Antibody Fv variants against a bacterial SCP2 domain-containing protein

The target is a bacterial SCP2 domain-containing protein: MKMAFTSVKEIFAKMPEAFDRGAAAGLNAVIQFNIEGDEGGDWYAVIKDQTCTVSEGVHDSPTLSLRMADKNWIALCKGELNAVFAFMSGKLKAKGDIMLAQRMTKLFSIG

The starting Fv, with heavy (HC) and light (LC) chains each numbered sequentially, is: VH: EVQLVQSGAEVKKPGASVKVSCKASGYNITLYSHHWVRQAPGQGLEWIGYILLLFDVTTYARKFQGRVTMTADTSTSTVYMELSSLRSEDTAVYYCARARESGGGALAYWGQGTLVTVSS VL: DVQVTQSPSSLSASVGDRVTITCRSSQSVTESKKNAVLSWYLHKPGKAPQLLIYEVSNRASGVPDRFSGSGSGTDFTLTISSLQPEDFATYYCQQSSPNSYTFGQGTKVEIK

Predicted starting complex, target first:
């Protein structure tokens, strides 16, 4: 996800705009984002019927949970942090249906 | 329990190829990166490359590009490294290693090593 | 290409000694702090390498607290606060980045 912005809140506000409806065919998922640090907070994306809605808060039953420091999340979304390396290095931590991570780059416009 | 069991020792002539297998048990190999590392006699550890099936990525050290291929077979839970155009300096113990966790890059789990001897 | 140099290449020490090994990058991969990570390994002849420290300073499971890692920028340190008989081995740092998982040349720790 490569969007021109500088804050965590702005990234999540614009996340539905980055969503690729065609890549979401047949997908029902809840992706929880736990962002650490001074700009941190909790957001979740609900993907259903090829739509994506983003809400602030903690969902009761996420399909996949992603945890990342605020500065790393911003860098990832700006293309300054390599996504595969963030996963491999542990800067991006994933829990739950980790196979869903395979689709994340196709679900949201990155690059 | 996570286990990595490698194929047995190989003796090869210069110019040949070798394919080393690493059979994994106790986990889904798609979810973790698998690295290959070798140690030639009297030398240190040398990273060769990795495969990460989750994102369909292979990456090879520049020294080995063009001579190495890493593949996997999920039905047998096995990863492979093939090194071609062998030279005497390729004589080494070859290790497969798995990342500490899904989403962690440090190499916590290691196979027992496979000695590959290249001699005329 | 990033080069990773350990110092010293070898050392002799006695049980109970404090041992310090440094790892230095020839090029600052830490200019991009987000795309680099550092780990430490122990390797004994006839055995597979063993992870000691990941992400600069975190001890791996089962690693005694006499082992510690520190550093930033281009300079990183492994410290063994009180050397034990089982610690005589070769130690490697590894600097990881998207296309390079480079090991240092190793530091052999020998009994004095």
């Amino acid at each position: 996800m490569k969007m021109a912005f500088t804050s965590v809140k702005e990234i999540f506000a614009k996340m539905p705009e980055a969503f690729d409806r065609g890549a979401a065919a047949g997908l029902n998922a809840v992706i929880q984002f736990n962002i650490e640090g001074d700009e941190g907070g909790d957001w979740y994306a609900v993907i259903k019927d090829q739509t994506c809605t983003v809400s602030e808060g903690v969902h009761d039953s996420p399909t996949l949970s992603l945890r990342m420091a605020d500065k790393n999340w911003i860098a990832l979304c700006k293309g300054e942090l390599n996504a595969v390396f963030a996963f491999m290095s542990g800067k991006l931590k994933a829990k739950g249906d980790i196979m869903l991570a395979q689709r994340m780059t196709k679900l949201f416009s990155i690059g | 329990e996570v286990q990595l069991v490698q194929s047995g020792a190989e003796v090869k002539k210069p110019g040949a190829s070798v394919k080393v297998s690493c059979k994994a048990s106790g986990y889904n190999i798609t979810l973790y990166s698998h690295h290959w590392v070798r140690q030639a006699p009297g030398q240190g550890l040398e990273w060769i490359g990795y495969i990460l099936l989750l994102f369909d990525v292979t990456t090879y050290a520049r020294k080995f590009q063009g001579r190495v291929t890493m593949t996997a077979d999920t039905s047998t839970s096995t990863v492979y490294m093939e090194l071609s155009s062998l030279r005497s300096e390729d004589t080494a113990v070859y290790y497969c290693a798995r990342a500490r966790e899904s989403g962690g890059g440090a190499l916590a789990y290691w196979g027992q090593g496979t000695l590959v001897t290249v001699s005329s | 290409d990033v080069q990773v140099t350990q110092s010293p290449s070898s050392l002799s020490a006695s049980v109970g000694d404090r041992v310090t090994i440094t790892c230095r990058s020839s090029q600052s991969v830490t200019e991009s702090k987000k795309n680099a990570v550092l780990s430490w390994y122990l390797h004994k002849p006839g055995k597979a390498p063993q992870l000691l420290i990941y992400e600069v300073s975190n001890r791996a499971s089962g690693v005694p607290d006499r082992f510690s890692g520190s550093g930033s920028g281009t300079d990183f340190t492994l410290t063994i606060s009180s050397l034990q008989p089982e610690d005589f081995a070769t130690y490697y740092c590894q600097q990881s980045s998207p296309n390079s998982y480079t090991f240092g040349q190793g530091t052999k720790v020998e009994i004095k």

All structures and binding outcomes here are predictions drawn from a modeled interface, not measurements.

1. HC Glu101Arg is computed to be strongly favorable relative to the starting Fv. Glutamate makes no stable contact with the target, whereas arginine lies against target Phe87. Its long side chain and flat guanidinium group probably suit an aromatic surface better than a carboxylate does. This variant becomes the parent.

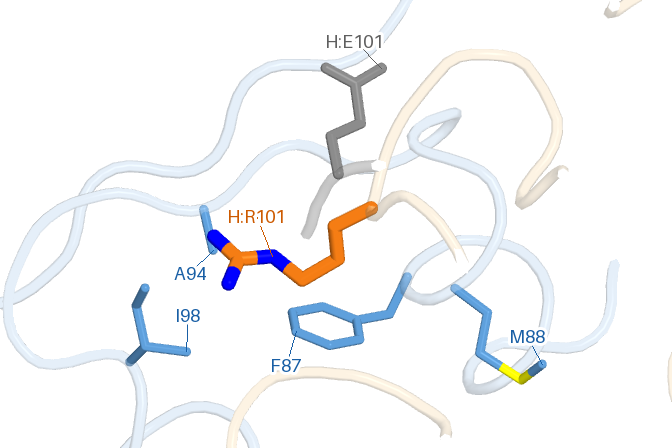
HC Glu101Arg near target Phe87, Met88 and Ile98, with the old binder overlaid on the new pose (old side chain gray, new side chain orange, target residues blue). Here and below, any dashes link polar atoms that lie close in one sampled model; the text follows the consensus of the predictions, so the two can differ.

2. With HC Arg100His, predicted binding is greatly reduced. Both side chains only graze target Met88. Elsewhere, HC Arg101 gains a backbone-to-backbone hydrogen bond with target Gly90, while HC Leu52 loses its packing against target Met88. The cost may therefore be indirect, arising from a shift in the surrounding loops. The parent is kept.

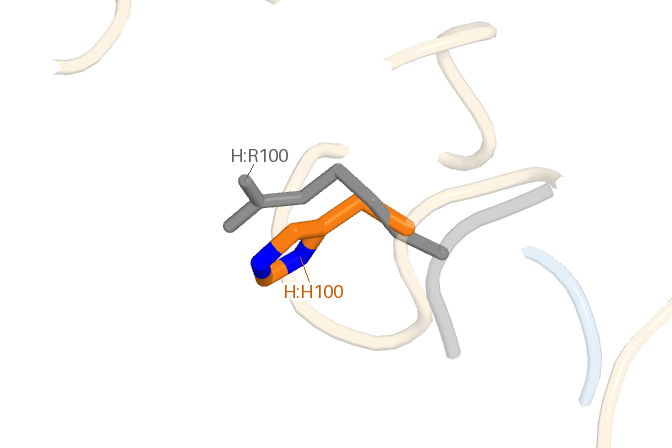
HC Arg100His, with no target residue close enough to be drawn.

3. HC Leu54Trp is computed to be strongly unfavorable. In CDR-H2, leucine contacts target Phe87, Ile98 and Met99, and its backbone hydrogen-bonds to target Gln102. Tryptophan reaches target Leu64, Ala94, Lys95 and Ala101 but gives up Met99 and the hydrogen bond. HC Thr30 also loses target Met99, and HC Phe55 loses target Ala101 and Gln102. The bulky indole appears to make room for itself at its neighbors' expense.

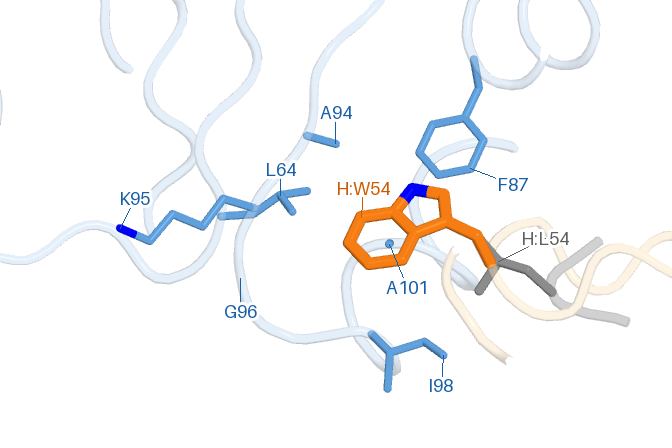
HC Leu54Trp among target Leu64, Phe87, Ala94, Lys95, Ile98 and Ala101.

4. HC Thr30Ile leaves predicted binding essentially unchanged. Either beta-branched residue at this CDR-H1 position rests against target Met99, suggesting that the contact does not depend on the threonine hydroxyl. The more hydrophobic isoleucine finds no new partner, and HC Leu54 loses its contact with target Ile98. The parent keeps threonine.

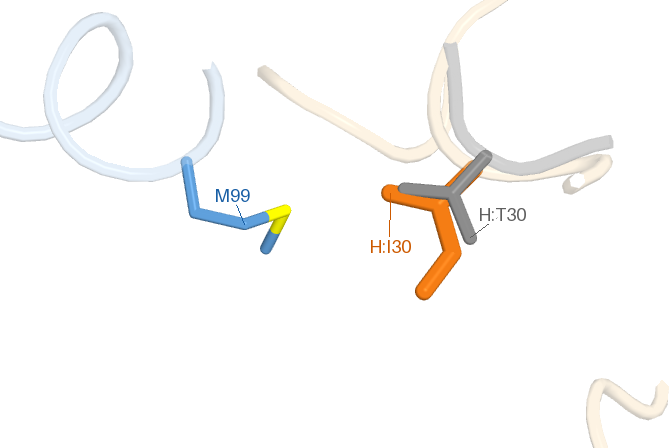
HC Thr30Ile beside target Met99.

5. Combining HC Gly103Ala, LC Thr30Asp and LC Ser97Thr improves predicted binding. HC position 103 loses a marginal contact with target Ser89, LC position 30 has no stable contact before or after, and LC position 97 still only brushes target Phe85. HC Arg101 gains packing against target Met88, while HC Leu54 loses target Ile98 and HC Gly104 loses a backbone hydrogen bond with target Ser89. A small rearrangement of CDR-H3 may contribute, but no single mutation can be credited. All three pass into the new parent.

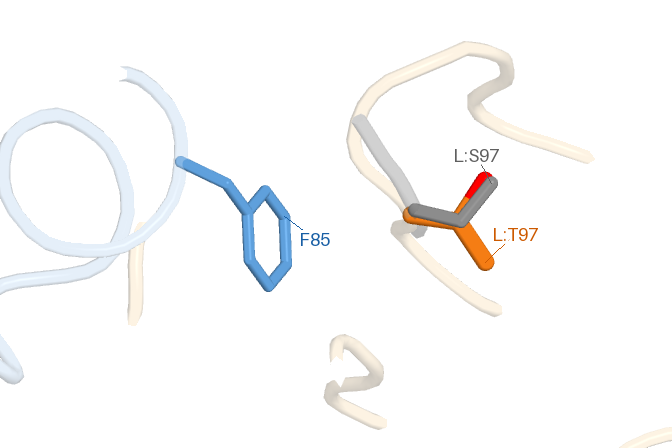
LC Ser97Thr beside target Phe85.

6. Predicted binding is sharply reduced by LC Pro98Gln. This CDR-L3 residue contacts target Asn82 and Phe85 in both forms, although HC Arg101 loses target Met88 in the variant. The local contacts do not explain so large an effect. One possibility is that the proline ring holds the loop in a shape that flexible glutamine cannot maintain.

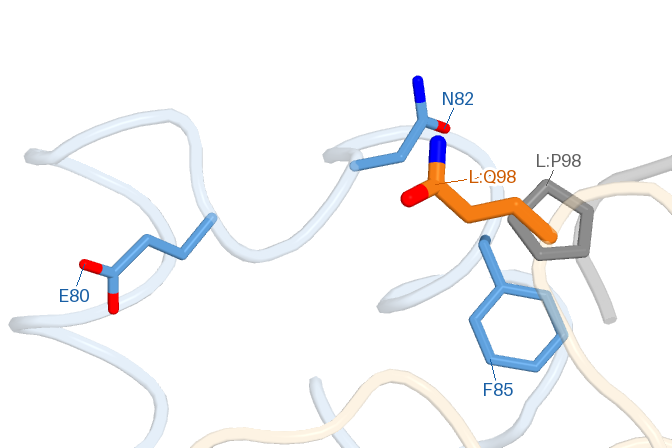
LC Pro98Gln with target Glu80, Asn82 and Phe85.

7. The variant carrying HC Phe55Val, LC Lys34Phe and LC Asn35Ser is computed to be highly unfavorable. In the parent, HC Phe55 sits against target Val84, Phe87, Ala101 and Gln102. LC Asn35 hydrogen-bonds to the target backbone at Glu80 and Asn82, while LC Lys34 only skims target Leu81 and Lys91. The variant cannot be placed reliably on the target, so its contacts are unknown. Loss of the aromatic ring or the amide could be responsible, but their effects are not separated here.

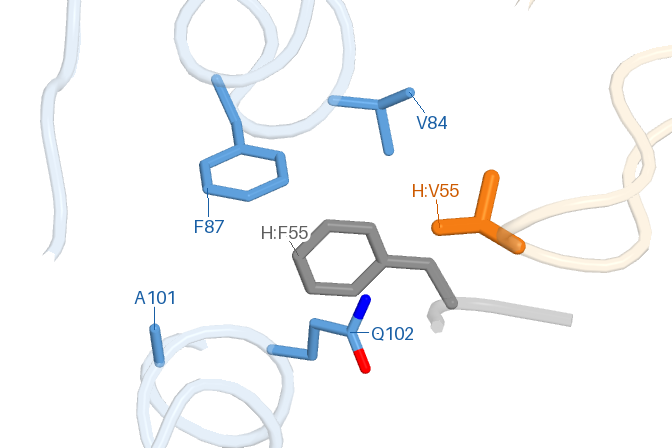
HC Phe55Val with target Val84, Phe87, Ala101 and Gln102.

8. HC Leu54Phe greatly reduces predicted binding. Phenylalanine keeps target Phe87 and gains Ala101, but loses Met99 and the hydrogen bond to Gln102. As with tryptophan, HC Thr30 separates from target Met99, and HC Phe55 from target Ala101 and Gln102. New contacts elsewhere, including HC Leu52 with target Phe87, do not compensate. The shared pattern suggests that an aromatic ring is the wrong shape for this hydrophobic site.

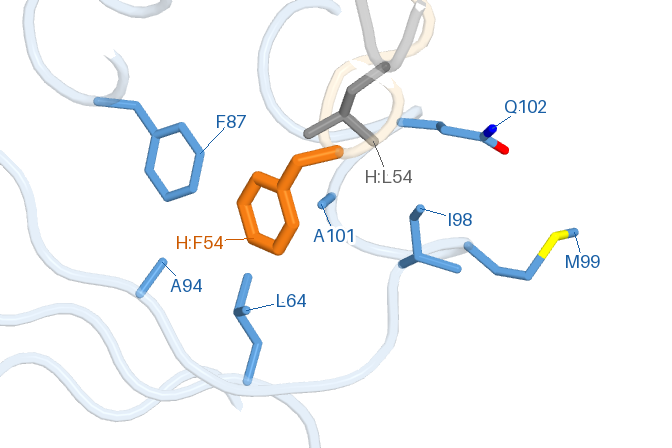
HC Leu54Phe among target Phe87, Ile98, Met99, Ala101 and Gln102.

9. On its own, LC Asn35Ile is computed to be strongly unfavorable. The parent's CDR-L1 asparagine lies against target Leu81 and hydrogen-bonds to the backbone on either side of it. Isoleucine is similar in size but has no polar side-chain atoms to make those bonds. No dependable binding pose emerges, consistent with the amide helping to position the light chain on this target loop.

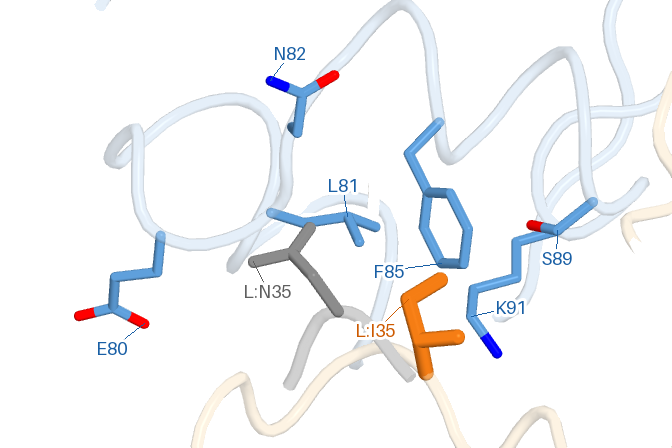
LC Asn35Ile overlaid on the parent's pose, near target Glu80, Leu81 and Asn82.

10. When HC Ser33Arg, HC Arg101Leu and LC Lys34Ser are combined, predicted binding is severely reduced. In the parent, HC Ser33 contacts target Met88, HC Arg101 contacts target Phe87 and Met88, and LC Lys34 is peripheral. The variant's placement is uncertain. A large, charged residue at HC position 33 may crowd the methionine, and leucine may lack the reach needed at HC position 101, but neither effect is isolated.

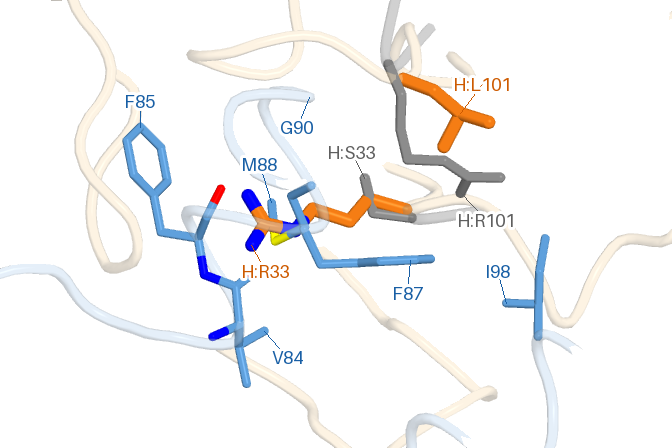
HC Arg101Leu and HC Ser33Arg overlaid on the parent's pose, near target Phe85, Phe87 and Met88.

11. HC His35Tyr, HC Val57Leu and LC Pro98Val are together computed to be very unfavorable. The original HC residues make only glancing contact with target Met88 and Val84, respectively, whereas LC Pro98 packs against target Asn82 and Phe85. The modeled complex is too uncertain to assign new contacts. The outcome again fits a role for the proline, although the two larger HC side chains could also interfere.

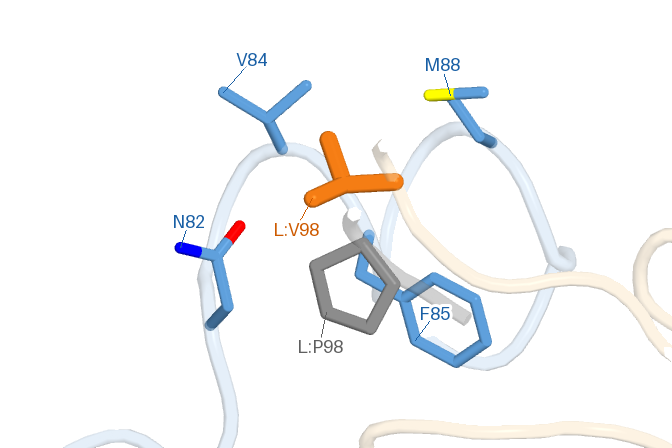
LC Pro98Val with target Asn82, Val84, Phe85 and Met88.

12. For HC Thr30Ser with HC Phe55Trp and LC Tyr101Phe, predicted binding is much reduced. Serine lacks the threonine methyl group and no longer holds target Met99. Tryptophan retains target Val84, Phe87 and Gln102 but exchanges Ala101 for Ala83. LC position 101 still meets target Met88 without its hydroxyl. The visible changes lie on the heavy chain, though any of the three mutations may contribute.

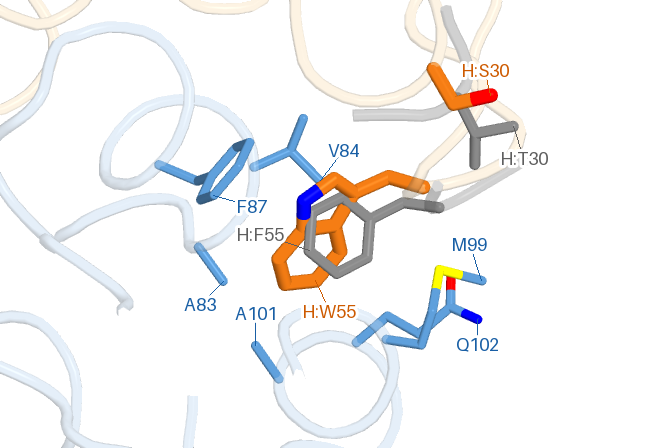
HC Phe55Trp and HC Thr30Ser with target Ala83, Val84, Phe87, Met99, Ala101 and Gln102.

13. LC Asn35Arg is computed to be highly unfavorable. As with isoleucine, the Fv has no well-defined position on the target. Arginine can donate hydrogen bonds, but it is probably too long to reproduce those that asparagine makes with the backbone of target Glu80 and Asn82. Polarity alone therefore seems insufficient here.

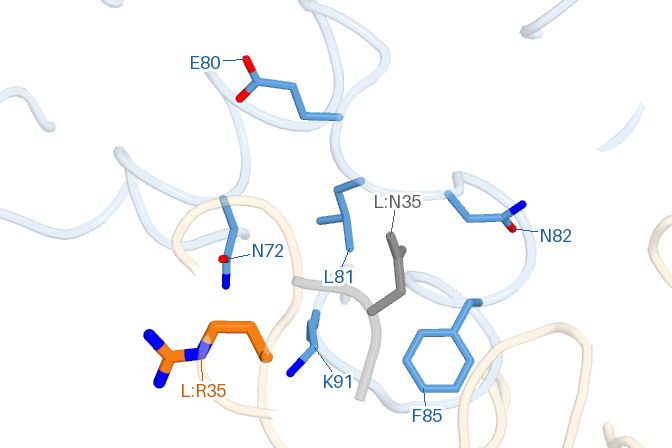
LC Asn35Arg overlaid on the parent's pose, near target Glu80, Leu81, Asn82 and Lys91.

14. HC Phe55Asn causes a large reduction in predicted binding. A small polar amide replaces the ring that spans target Val84, Phe87, Ala101 and Gln102, and no reliable pose results. This single mutation supports the inference that the phenylalanine anchors CDR-H2 by covering a mostly nonpolar helical surface.

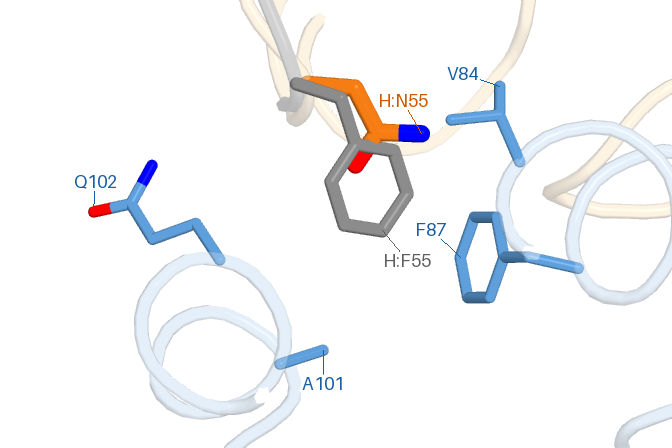
HC Phe55Asn overlaid on the parent's pose, near target Val84, Phe87, Ala101 and Gln102.

15. HC Arg100Asp is computed to be favorable. Neither residue makes a persistent target contact, so direct interactions do not explain the gain. Aspartate may influence the conformation of CDR-H3 or the charge balance beside HC Arg101. Simply removing arginine is unlikely to be the reason, since histidine is strongly unfavorable in the earlier parent. This variant becomes the parent.

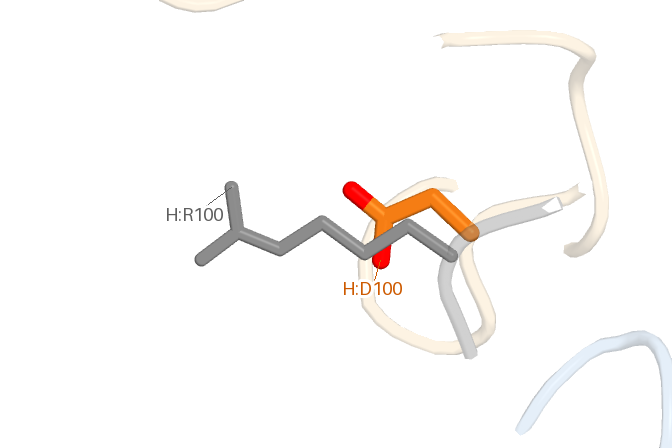
HC Arg100Asp, with no target residue near enough to be shown.

16. Predicted binding is about the same with LC Val37Gln. Valine in CDR-L1 packs against target Phe85, whereas glutamine only brushes target Phe85 and Lys91. HC Phe55 also loses target Ala101. Neither contact appears essential, but the mutation offers no clear advantage and is not carried forward.

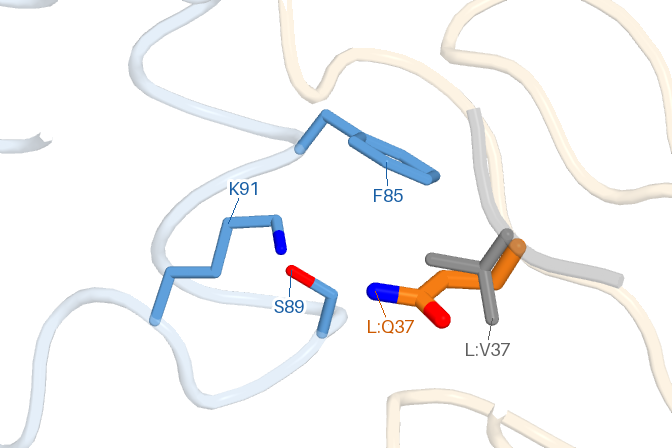
LC Val37Gln with target Phe85, Ser89 and Lys91.

17. The combination of HC Leu54Ser, HC Val57Thr and HC Gly104Met is computed to be strongly unfavorable. Serine only grazes target Phe87, Ile98 and Gln102, losing the packing and backbone hydrogen bond of leucine. HC position 57 stays at the edge of target Val84, and the new methionine reaches target Lys91. HC Leu52 and HC Arg101 trade target Met88 for nearby residues, and HC Thr30 loses target Met99. Poorer coverage of the two target methionines is a plausible cause, though it cannot be assigned to one mutation.

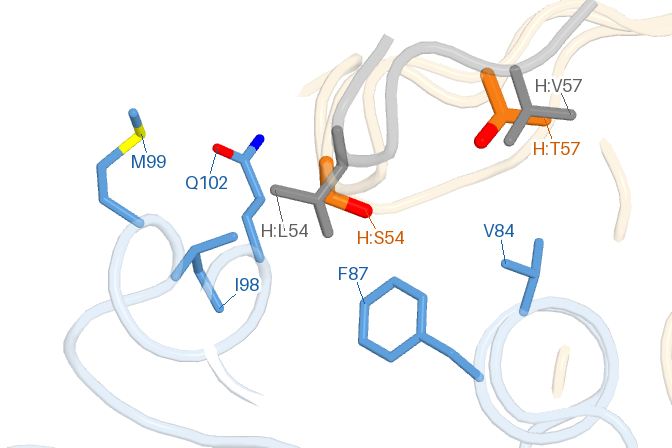
HC Leu54Ser and HC Val57Thr with target Val84, Phe87, Ile98, Met99 and Gln102.

Variant 15 is the best overall, with a confidently modeled interface and predicted binding greatly improved over the start. It carries HC Arg100Asp, HC Glu101Arg, HC Gly103Ala, LC Thr30Asp and LC Ser97Thr: VH: EVQLVQSGAEVKKPGASVKVSCKASGYNITLYSHHWVRQAPGQGLEWIGYILLLFDVTTYARKFQGRVTMTADTSTSTVYMELSSLRSEDTAVYYCARADRSAGGALAYWGQGTLVTVSS VL: DVQVTQSPSSLSASVGDRVTITCRSSQSVDESKKNAVLSWYLHKPGKAPQLLIYEVSNRASGVPDRFSGSGSGTDFTLTISSLQPEDFATYYCQQSTPNSYTFGQGTKVEIK

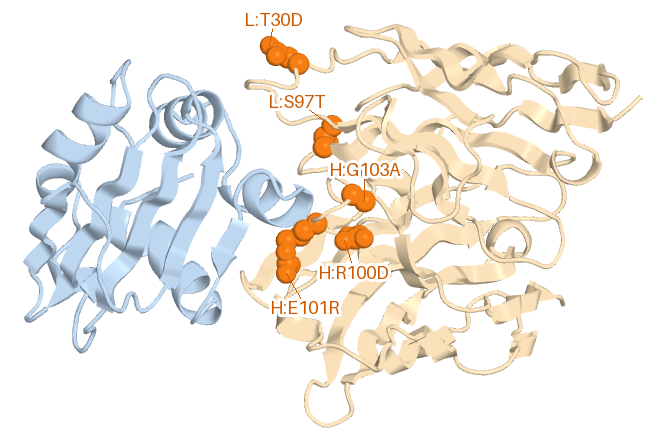
The final complex, with the target pale blue, the binder pale orange and side chains that differ from the start shown as orange spheres.

The predictions favor a binder that closely covers the target's hydrophobic helical surface at Val84, Phe85, Phe87, Met88, Ile98 and Met99. On the heavy chain, this calls for an aliphatic leucine at 54, a phenyl ring at 55 and arginine rather than glutamate at 101. HC Ser33, HC Tyr50, HC Leu52 and LC Tyr101 complete the packing around target Met88. On the light chain, the preferred residues are asparagine at 35, whose short amide bonds to the target backbone, and proline at 98, against target Asn82 and Phe85.

HC position 30 tolerates isoleucine and LC position 37 tolerates glutamine, while HC position 100 favors aspartate despite lacking a steady contact. The models argue against aromatic residues at HC 54, a small polar residue at HC 55, histidine at HC 100, and replacement of LC Asn35 or LC Pro98. Larger side chains that gain contacts by displacing the CDR-H2 packing are predicted to weaken binding.